Interviewer: The target is a bacterial DUF3151 domain-containing protein: MAKDPSDVSAPDQENAGEGVVLADSSVISALSAQGREHFNDVAKDHLNSPLVWALLAEGALLTGSESSDMAAYSYASTGVFLGRQLLEEAGWEPGDTLLWQHLPNQGLIRAMRARAQAARRLGAEEESTQLWADLEELCPDLPQ

The starting design is an antibody Fv: VH: EVQLQQSGAELVKAGASVKLSCPASGLTSTNPYMHWVKQRPEQGLEWIGRIDPKSGDTKFDPKFQGKATITADTSSNTAYLQLSSLTSEDTAVYYCARKRNLAFAYWGQGTTLTVSS VL: DIQMTQSSSSFSVSLGDRVTITCKATEDISGQLAWYQQKPGSAPRLLISGASYRETGVPSRFSGSGSGKDYTLSITSLQTEDVATYYCQQSYKAPTTFGGGTKLEIK

Modelled complex:
């Protein structure tokens, strides 16, 4: 009789592990339940979520004016600040990763990316380059 | 390989303070943080706190704030746990530990603290 | 704080048995769970991290599984050296917390 296939699911080289998973999942559930067209209502109940601020930043980047790029920088910086607080609460330590594949991590990751994008548009190229380097180290599975 | 060589057993009078040490040796780690864990018979394991020895920044379980102080000496690769105003509830084994991949991969041998009245 | 509950404090087991130890969290910890083995007079030893990732040098008869709030440690073909207390630990939110332990006794 063959063994349960799930008994062999663990990868041999998994000591890179799953990395940190942030406590930013409630906003994802709310957006799923209410739909993204109700974002403003969901956002009001989740102002401490990095994902809320990442989405605002991404929206402002789509507009593409200098004033909307300034707003994107501000929104993204708020998301980064809140997301770094979540990293500390999760016990993140040097060398740990924050994988994209874990949906609750995407708020901080997208906020960092949006901040790097806004910084470049605004002429802060050294800041943007450093943010991309930090993000690549933190999030090795970031989609290209 | 990382090794954590904790100080020996302590017998200390209630009301006093004690400072436990955890010198580290072995391979260089990208994660220098040191954690302290308390174990009482029948009470299991309780995380006390941790230190980043480079910056001196600490974080504690709130129940140990005011009881525990964690310090480090980077020149000797040693972390310290100081416990103040000792009571019988402080009688325990104290471990230093280091994380890898979010789990405590390296543990000291433990230091037994006995608080006498 | 997230509380970790191991519902059985001890098991009496026979050599060669399959043993399953459970651990339940008060909230979803997204697989951020470790298992430790502790023998009398020794420090805990890490067995499993990330719910299912076996530490180097841990025998393949140990495996971990679970998601959300519910996690298990399985030991197939129990050996005499597996007599120990087993603890789970969540690392999802500070403060990191441990289960109360499950002691295995052969016989």
């Amino acid at each position: 009789m063959a063994k349960d296939p799930s008994d062999v699911s663990a990868p041999d080289q998994e000591n890179a592990g799953e990395g940190v998973v942030l406590a930013d999942s409630s906003v994802i559930s709310a957006l799923s339940a209410q739909g993204r067209e109700h974002f403003n209502d969901v956002a009001k109940d989740h102002l401490n979520s990095p994902l809320v601020w990442a989405l605002l930043a991404e929206g402002a980047l789509l507009t593409g004016s200098e004033s909307s790029d300034m707003a994107a920088y501000s929104y993204a910086s708020t998301g980064v600040f809140l997301g770094r607080q979540l990293l500390e609460e999760a016990g993140w330590e040097p060398g740990d990763t924050l994988l994209w594949q874990h949906l609750p991590n995407q708020g901080l990751i997208r906020a960092m990316r949006a901040r790097a994008q806004a910084a470049r548009r605004l002429g802060a190229e050294e800041e943007s380059t450093q943010l991309w380097a930090d993000l690549e180290e933190l999030c090795p599975d970031l989609p290209q | 390989e990382v090794q954590l060589q904790q100080s020996g057993a302590e017998l200390v009078k209630a009301g006093a303070s004690v400072k436990l040490s955890c010198p580290a040796s072995g391979l260089t780690s990208t994660n220098p943080y040191m954690h302290w864990v308390k174990q009482r018979p029948e009470q299991g394991l309780e995380w006390i706190g941790r230190i980043d020895p480079k910056s001196g920044d600490t974080k504690f379980d709130p129940k140990f704030q005011g009881k525990a102080t964690i310090t480090a000496d980077t020149s000797s690769n040693t972390a310290y746990l100081q416990l103040s105003s000792l009571t019988s509830e402080d009688t325990a084994v104290y471990y230093c530990a280091r994380k890898r991949n979010l789990a405590f991969a390296y543990w000291g041998q433990g230091t037994t603290l006995t608080v006498s009245s | 704080d997230i509380q970790m509950t191991q519902s059985s404090s001890s098991f009496s087991v026979s050599l060669g048995d399959r043993v399953t130890i459970t651990c339940k969290a008060t909230e979803d910890i997204s697989g951020q769970l470790a298992w430790y083995q502790q023998k009398p007079g020794s420090a805990p030893r890490l067995l499993i991290s990330g719910a299912s990732y076996r530490e180097t040098g841990v025998p393949s008869r140990f495996s971990g599984s679970g998601s959300g709030k519910d996690y298990t440690l399985s030991i197939t073909s129990l050996q005499t050296e597996d007599v120990a207390t087993y603890y789970c630990q969540q690392s999802y939110k500070a403060p990191t917390t441990f289960g109360g332990g499950t002691k295995l006794e052969i016989k």

How does it sit?

Designer: Every structure and binding effect here is evaluated by computer, not measured. Numbering runs sequentially along each chain, and I call binder residues heavy or light; the rest are the target's.

The Fv spans two stretches of mostly loop. At one, heavy Asn31 and His35 hydrogen-bond to Glu93, heavy Tyr33 lies against Glu93 and Pro94, and light Ala94 makes a backbone-to-backbone hydrogen bond with Glu89. At the other, heavy Leu102 meets Val20, light Ser30, Gln32 and Tyr92 gather around Val21, and light Gln32 bonds to the Gly19 backbone. This is our first template, the best design so far.

Interviewer: Hypothetically, would heavy Tyr33Arg + heavy Leu102Asp leave the Fv worse at holding the target, or better?

Designer: Far worse, in the prediction. No reliable pose emerges. Charges replace the ring against Pro94 and the leucine against Val20, probably spoiling nonpolar contact, though I can't divide the blame.

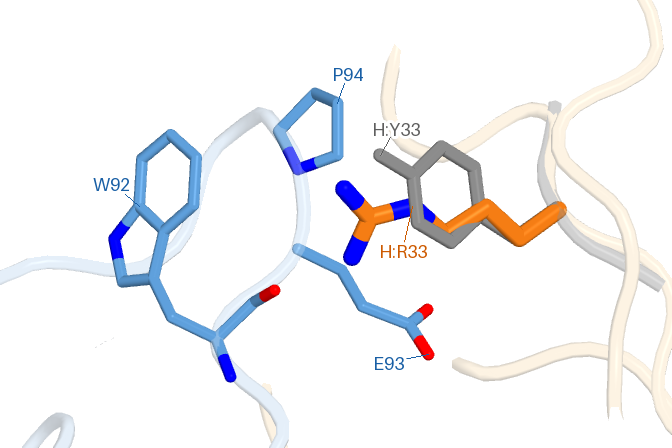
Heavy Tyr33Arg overlaid on the earlier pose by Trp92, Glu93 and Pro94, with the old side chain gray, the new one orange and target residues blue. These views use one predicted model apiece and draw its polar contacts as dashes; the text follows the consensus of the predictions, so the two can differ.

Interviewer: Relative to the template, is light Gln32Arg + light Ala94Gly tighter or looser?

Designer: Neither; predicted affinity is about the same. Arginine keeps the Gly19 bond and Val21 contact and adds a salt bridge to Glu18, while glycine keeps the backbone bond to Glu89. The extra charge pair brings no net gain in this combination, so the template stays.

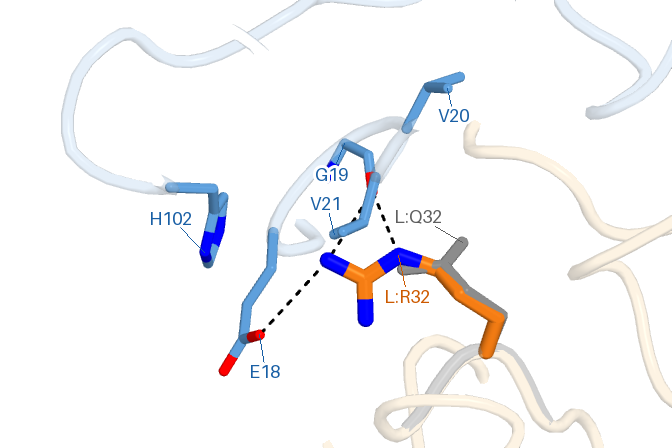
Light Gln32Arg near Glu18, Gly19 and Val21, with the old binder overlaid on the new pose.

Interviewer: Does light Gln32Met sacrifice binding strength?

Designer: Yes, predicted strength falls, and the pose becomes uncertain. Methionine could still cover Val21, but its side chain cannot donate a hydrogen bond to the Gly19 backbone, which suggests this position needs a donor.

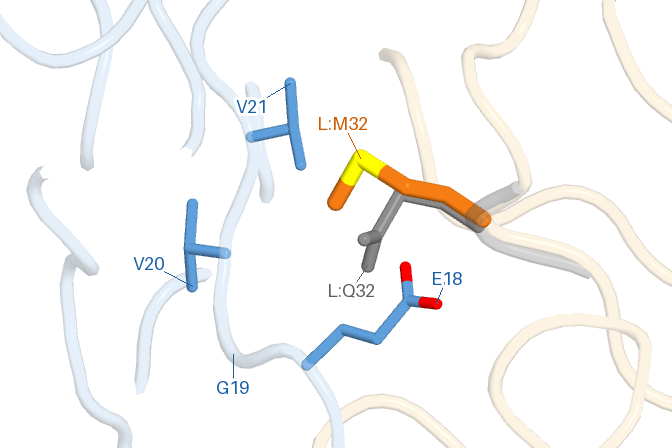
Light Gln32Met overlaid on the earlier pose by Gly19, Val20 and Val21.

Interviewer: Is heavy Asn101Thr affinity-enhancing, affinity-reducing or neutral?

Designer: Strongly reducing, as modelled, with no dependable pose. This CDR-H3 asparagine only grazes Asn15, Ala16 and Asp96, so its contacts hardly explain the drop. Threonine's short, branched side chain may disturb the loop.

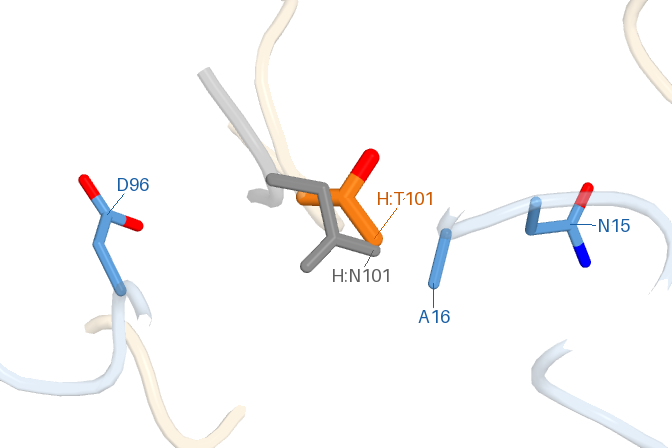
Heavy Asn101Thr beside Asn15, Ala16 and Asp96.

Interviewer: Should I be worried or hopeful about heavy Tyr33Gly?

Designer: Worried: binding is predicted to worsen. Glycine removes the whole surface resting on Glu93 and Pro94, and the Fv finds no convincing placement. Aromatic rings pack well against proline, which is probably what is missed.

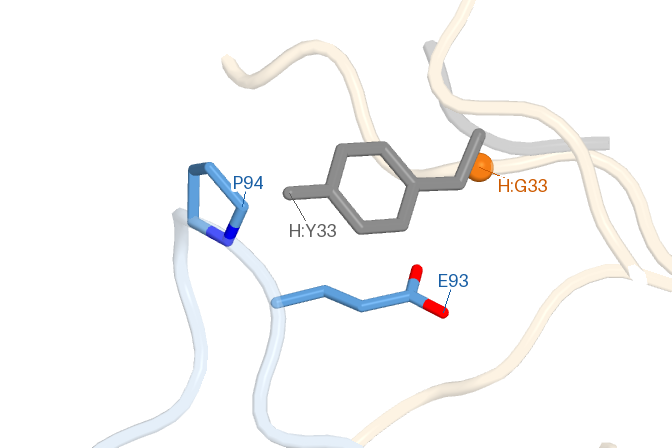
Heavy Tyr33Gly beside Glu93 and Pro94.

Interviewer: How does light Lys93Ser alter recognition of the target?

Designer: Predicted recognition is essentially unchanged. Lysine only brushes Ala23 and Glu89; serine brushes Glu89 alone, and the pose moves. The positive charge seems to contribute little, and the template stays.

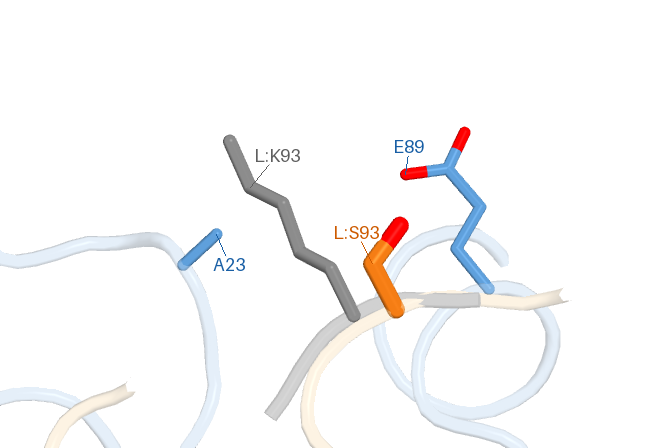
Light Lys93Ser beside Ala23 and Glu89.

Interviewer: Would heavy Asp52Tyr + light Gln32Asn help or hinder the Fv?

Designer: Predicted binding is much worse, and the pose is unresolved. Heavy Asp52 has no stable target contact, but a bulky ring there might crowd its neighbours. Asparagine, shorter than glutamine, may fail to reach Gly19. Either could be responsible.

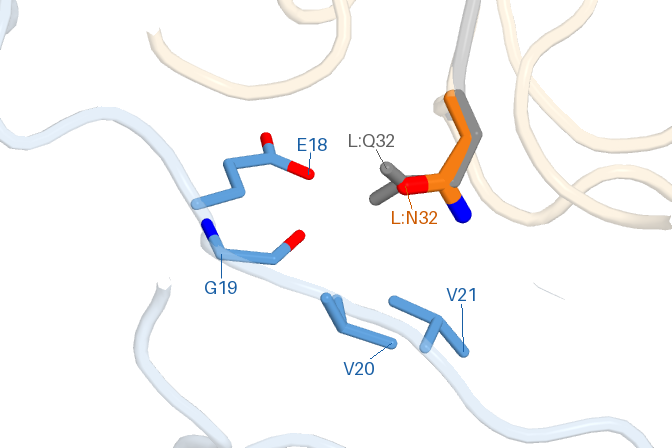
Light Gln32Asn overlaid on the earlier pose by Gly19, Val20 and Val21.

Interviewer: Is light Ser91Asp tighter or looser than the template?

Designer: Far looser, by prediction, with no trustworthy pose. This CDR-L3 serine just skims Ala90. Aspartate may put a charge in a confined spot facing an already acidic target.

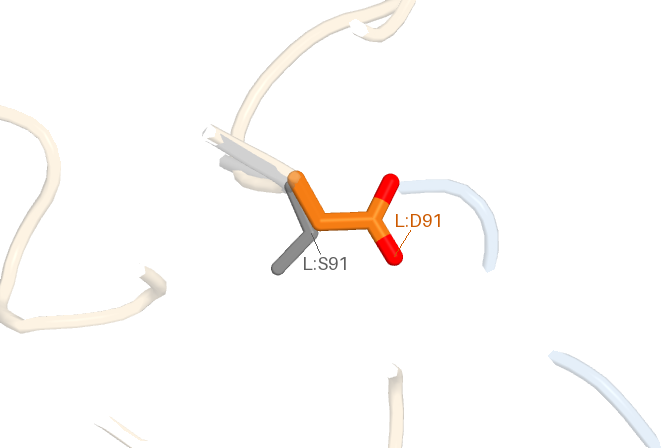
Light Ser91Asp overlaid on the earlier pose, with no target residue close enough to be drawn.

Interviewer: Does heavy Tyr33Met cost binding strength?

Designer: Yes, computed strength drops. Methionine still touches Glu93 but loses Pro94. Heavy Asn31 also loses its bond to Glu93, although heavy Leu102 picks up Gly91. A flexible nonpolar chain appears to be a poor substitute for the flat ring.

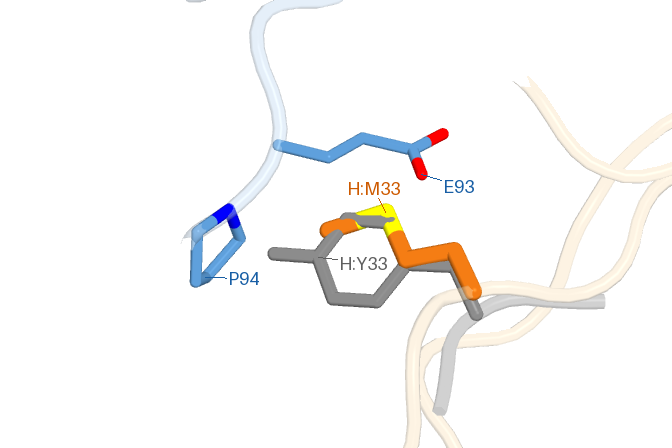
Heavy Tyr33Met beside Glu93 and Pro94.

Interviewer: How would you classify light Ser91Ala: enhancing, reducing or neutral?

Designer: Enhancing, in the prediction, and it becomes the template. Alanine skims Ala90 just as serine does, while light Ser49 gains a hydrogen bond to Glu18. The benefit may be indirect. Taken with the aspartate result, it suggests the spot prefers something small and nonpolar.

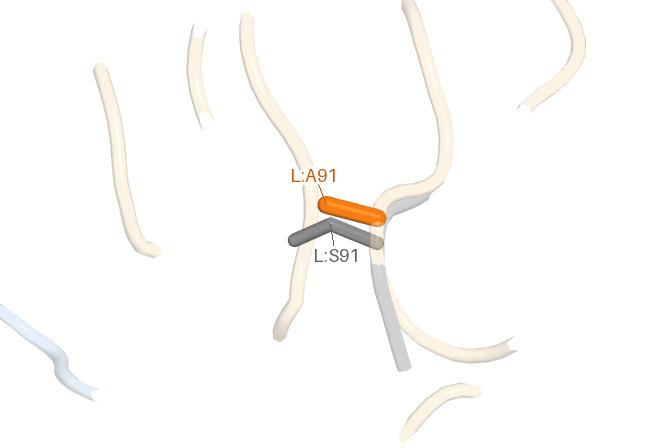
Light Ser91Ala, with no target residue close enough to be drawn.

Interviewer: Should heavy Leu102Asn + light Ser30Tyr worry or encourage me?

Designer: It should worry you: predicted binding falls sharply, and no pose is convincing. Asparagine makes the Val20 contact polar, while tyrosine adds bulk where a small serine meets Val21. This design cannot separate the two effects.

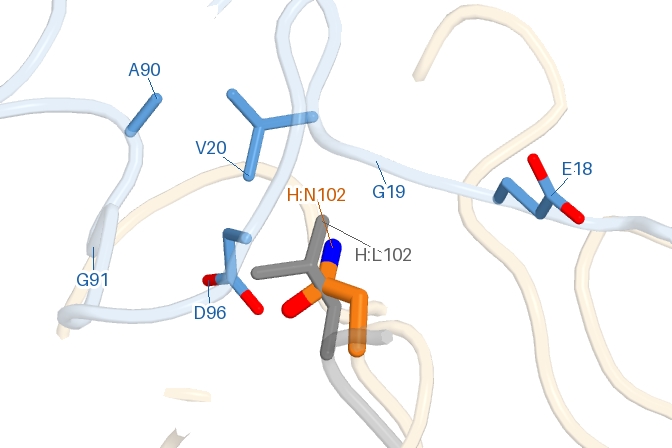
Heavy Leu102Asn with Gly19, Val20 and Asp96 among the surrounding target residues.

Interviewer: What does heavy Asn101Gln do to recognition?

Designer: Modelled recognition improves greatly, and this is the new template. The asparagine, by now resting against Glu18, gives way to a glutamine that hydrogen-bonds to Asn15 and to both the side chain and backbone of Thr97. Its own backbone bonds to Asp96. One extra methylene apparently lets the amide bridge both target loops, outweighing the lost bond from light Ser49 to Glu18.

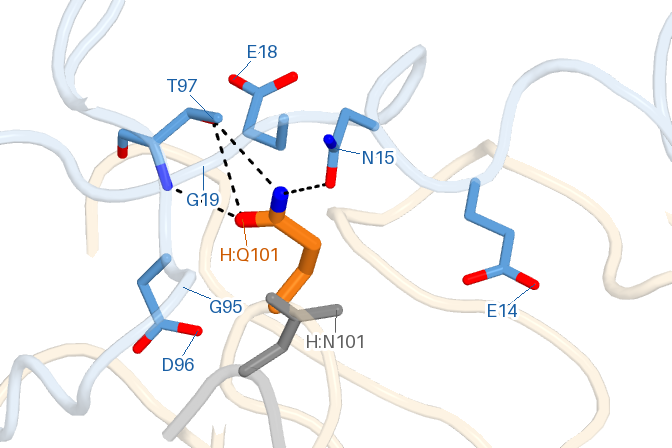
Heavy Asn101Gln among Asn15, Glu18, Asp96 and Thr97.

Interviewer: With light Ala94Asn, would the Fv be a worse binder or a better one?

Designer: Better, as computed, so the edit joins the template. The backbone bond to Glu89 persists and the pose shifts. Asparagine gains no clear contact of its own, so the reason for the improvement is unclear.

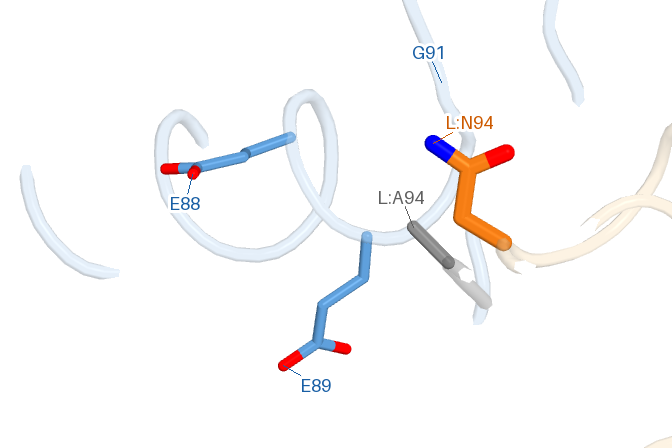
Light Ala94Asn beside Glu88, Glu89 and Gly91.

Interviewer: Is heavy Leu102Asn alone tighter or looser than the template?

Designer: Neither; predicted affinity roughly matches. Asparagine keeps Val20, adds Gly19 and bonds to Asp96 through its backbone. Heavy Gln101 gains contact with Gly17 and a bond to the Gly19 backbone, while light Gln32 loses its own Gly19 bond and touches Val20. These trades seem to cancel, and leucine stays. That casts suspicion on light Ser30Tyr in the earlier pair, though the template has changed since.

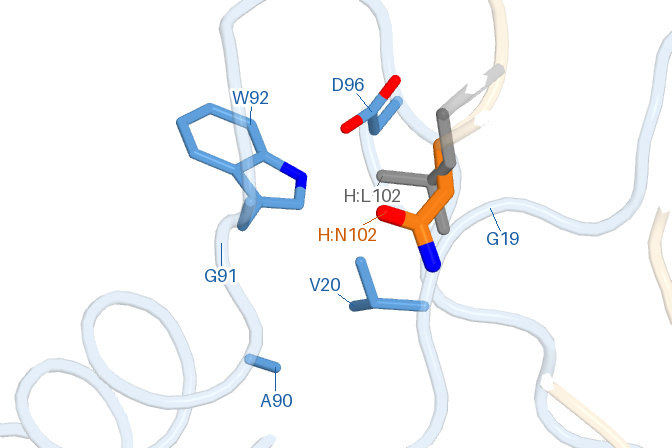
Heavy Leu102Asn beside Gly19, Val20 and Asp96.

Interviewer: Does light Ser49Arg + light Tyr92Leu sacrifice strength?

Designer: Yes, a great deal in the prediction. Light Ser49, a framework residue now bonded to the Gly17 backbone, becomes an arginine that forms a salt bridge with Glu18. Leucine keeps Ala23 but loses Val21, as does light Ser30 in the shifted pose. The heavy chain gains contacts with Glu93, Pro94 and Asp96, to no net benefit. Uncovering Val21 is a plausible cause, but neither edit is isolated.

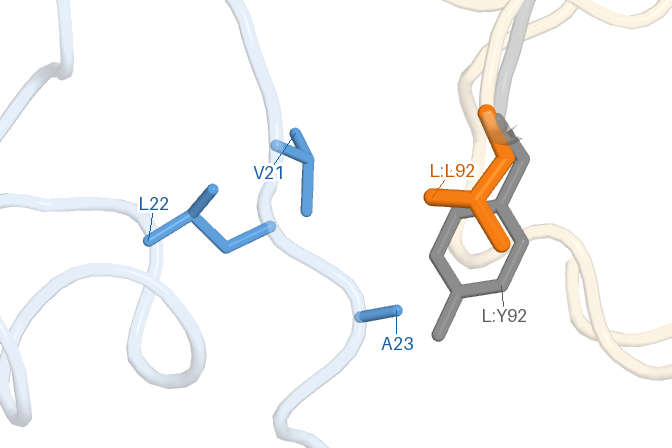
Light Tyr92Leu near Val21, Leu22 and Ala23, with the old binder overlaid on the new pose.

Interviewer: Is heavy Ala103Val + light Gln32Arg enhancing, reducing or neutral?

Designer: It is predicted to enhance affinity, and both edits carry forward. Arginine keeps Val21 and extends the Gly19 bond to the backbones of Gly17 and Glu18, as suits a long side chain with several donors. Valine, like alanine, makes no lasting target contact but may brace CDR-H3, where heavy Gln101 gains contacts with Glu18 and Asp96 and a bond to the Gly19 backbone. Neither edit can take sole credit.

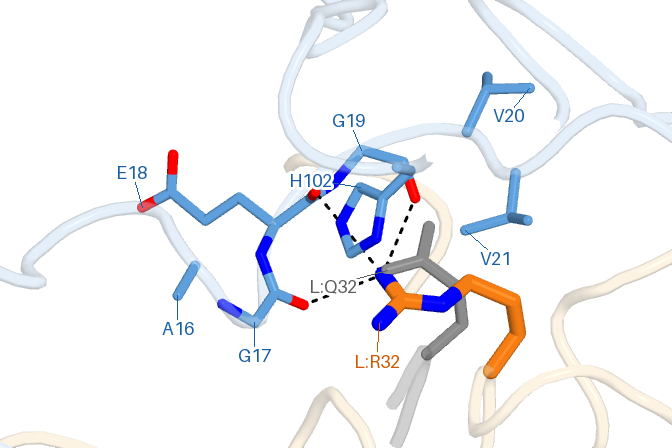
Light Gln32Arg beside Gly17, Glu18, Gly19 and Val21.

Interviewer: Which design is best overall?

Designer: The one carrying heavy Asn101Gln + heavy Ala103Val + light Gln32Arg + light Ser91Ala + light Ala94Asn. It is predicted to bind far better than the start, with a confidently modelled interface: VH: EVQLQQSGAELVKAGASVKLSCPASGLTSTNPYMHWVKQRPEQGLEWIGRIDPKSGDTKFDPKFQGKATITADTSSNTAYLQLSSLTSEDTAVYYCARKRQLVFAYWGQGTTLTVSS VL: DIQMTQSSSSFSVSLGDRVTITCKATEDISGRLAWYQQKPGSAPRLLISGASYRETGVPSRFSGSGSGKDYTLSITSLQTEDVATYYCQQAYKNPTTFGGGTKLEIK

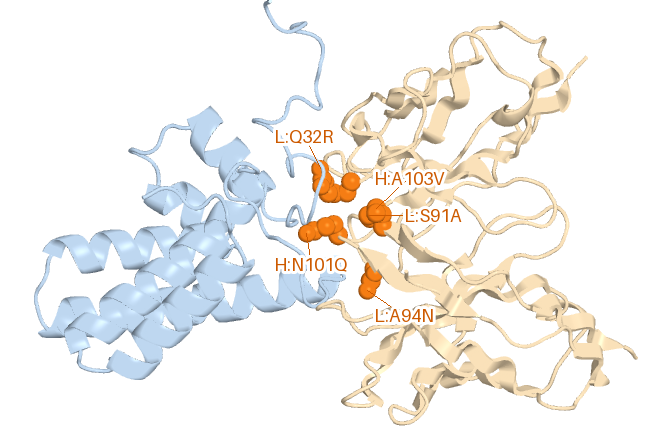
The final complex, with the target pale blue, the binder pale orange and side chains that differ from the start as orange spheres.

Interviewer: What does this target want from a binder?

Designer: The predictions favor long hydrogen-bond donors that reach its loop backbones: glutamine at heavy 101, linking Gly19 with Asp96 and Thr97, and arginine or glutamine at light 32. They favor tyrosine at heavy 33 against Pro94, with heavy Asn31 and His35 bonding to Glu93. Light 91 does best as alanine, and light 94 as asparagine, keeping the backbone bond to Glu89. Heavy 102 covers Val20 with leucine or, in the later template, asparagine.

They disfavor losing the ring at heavy 33, threonine at heavy 101, methionine at light 32 and aspartate at light 91. Paired edits also suggest leaving light Ser30 and Tyr92 in place beside Val21 and Ala23. Although the target is acidic, neither design that adds a salt bridge to Glu18 improves predicted binding, so opposite charge alone is a poor guide.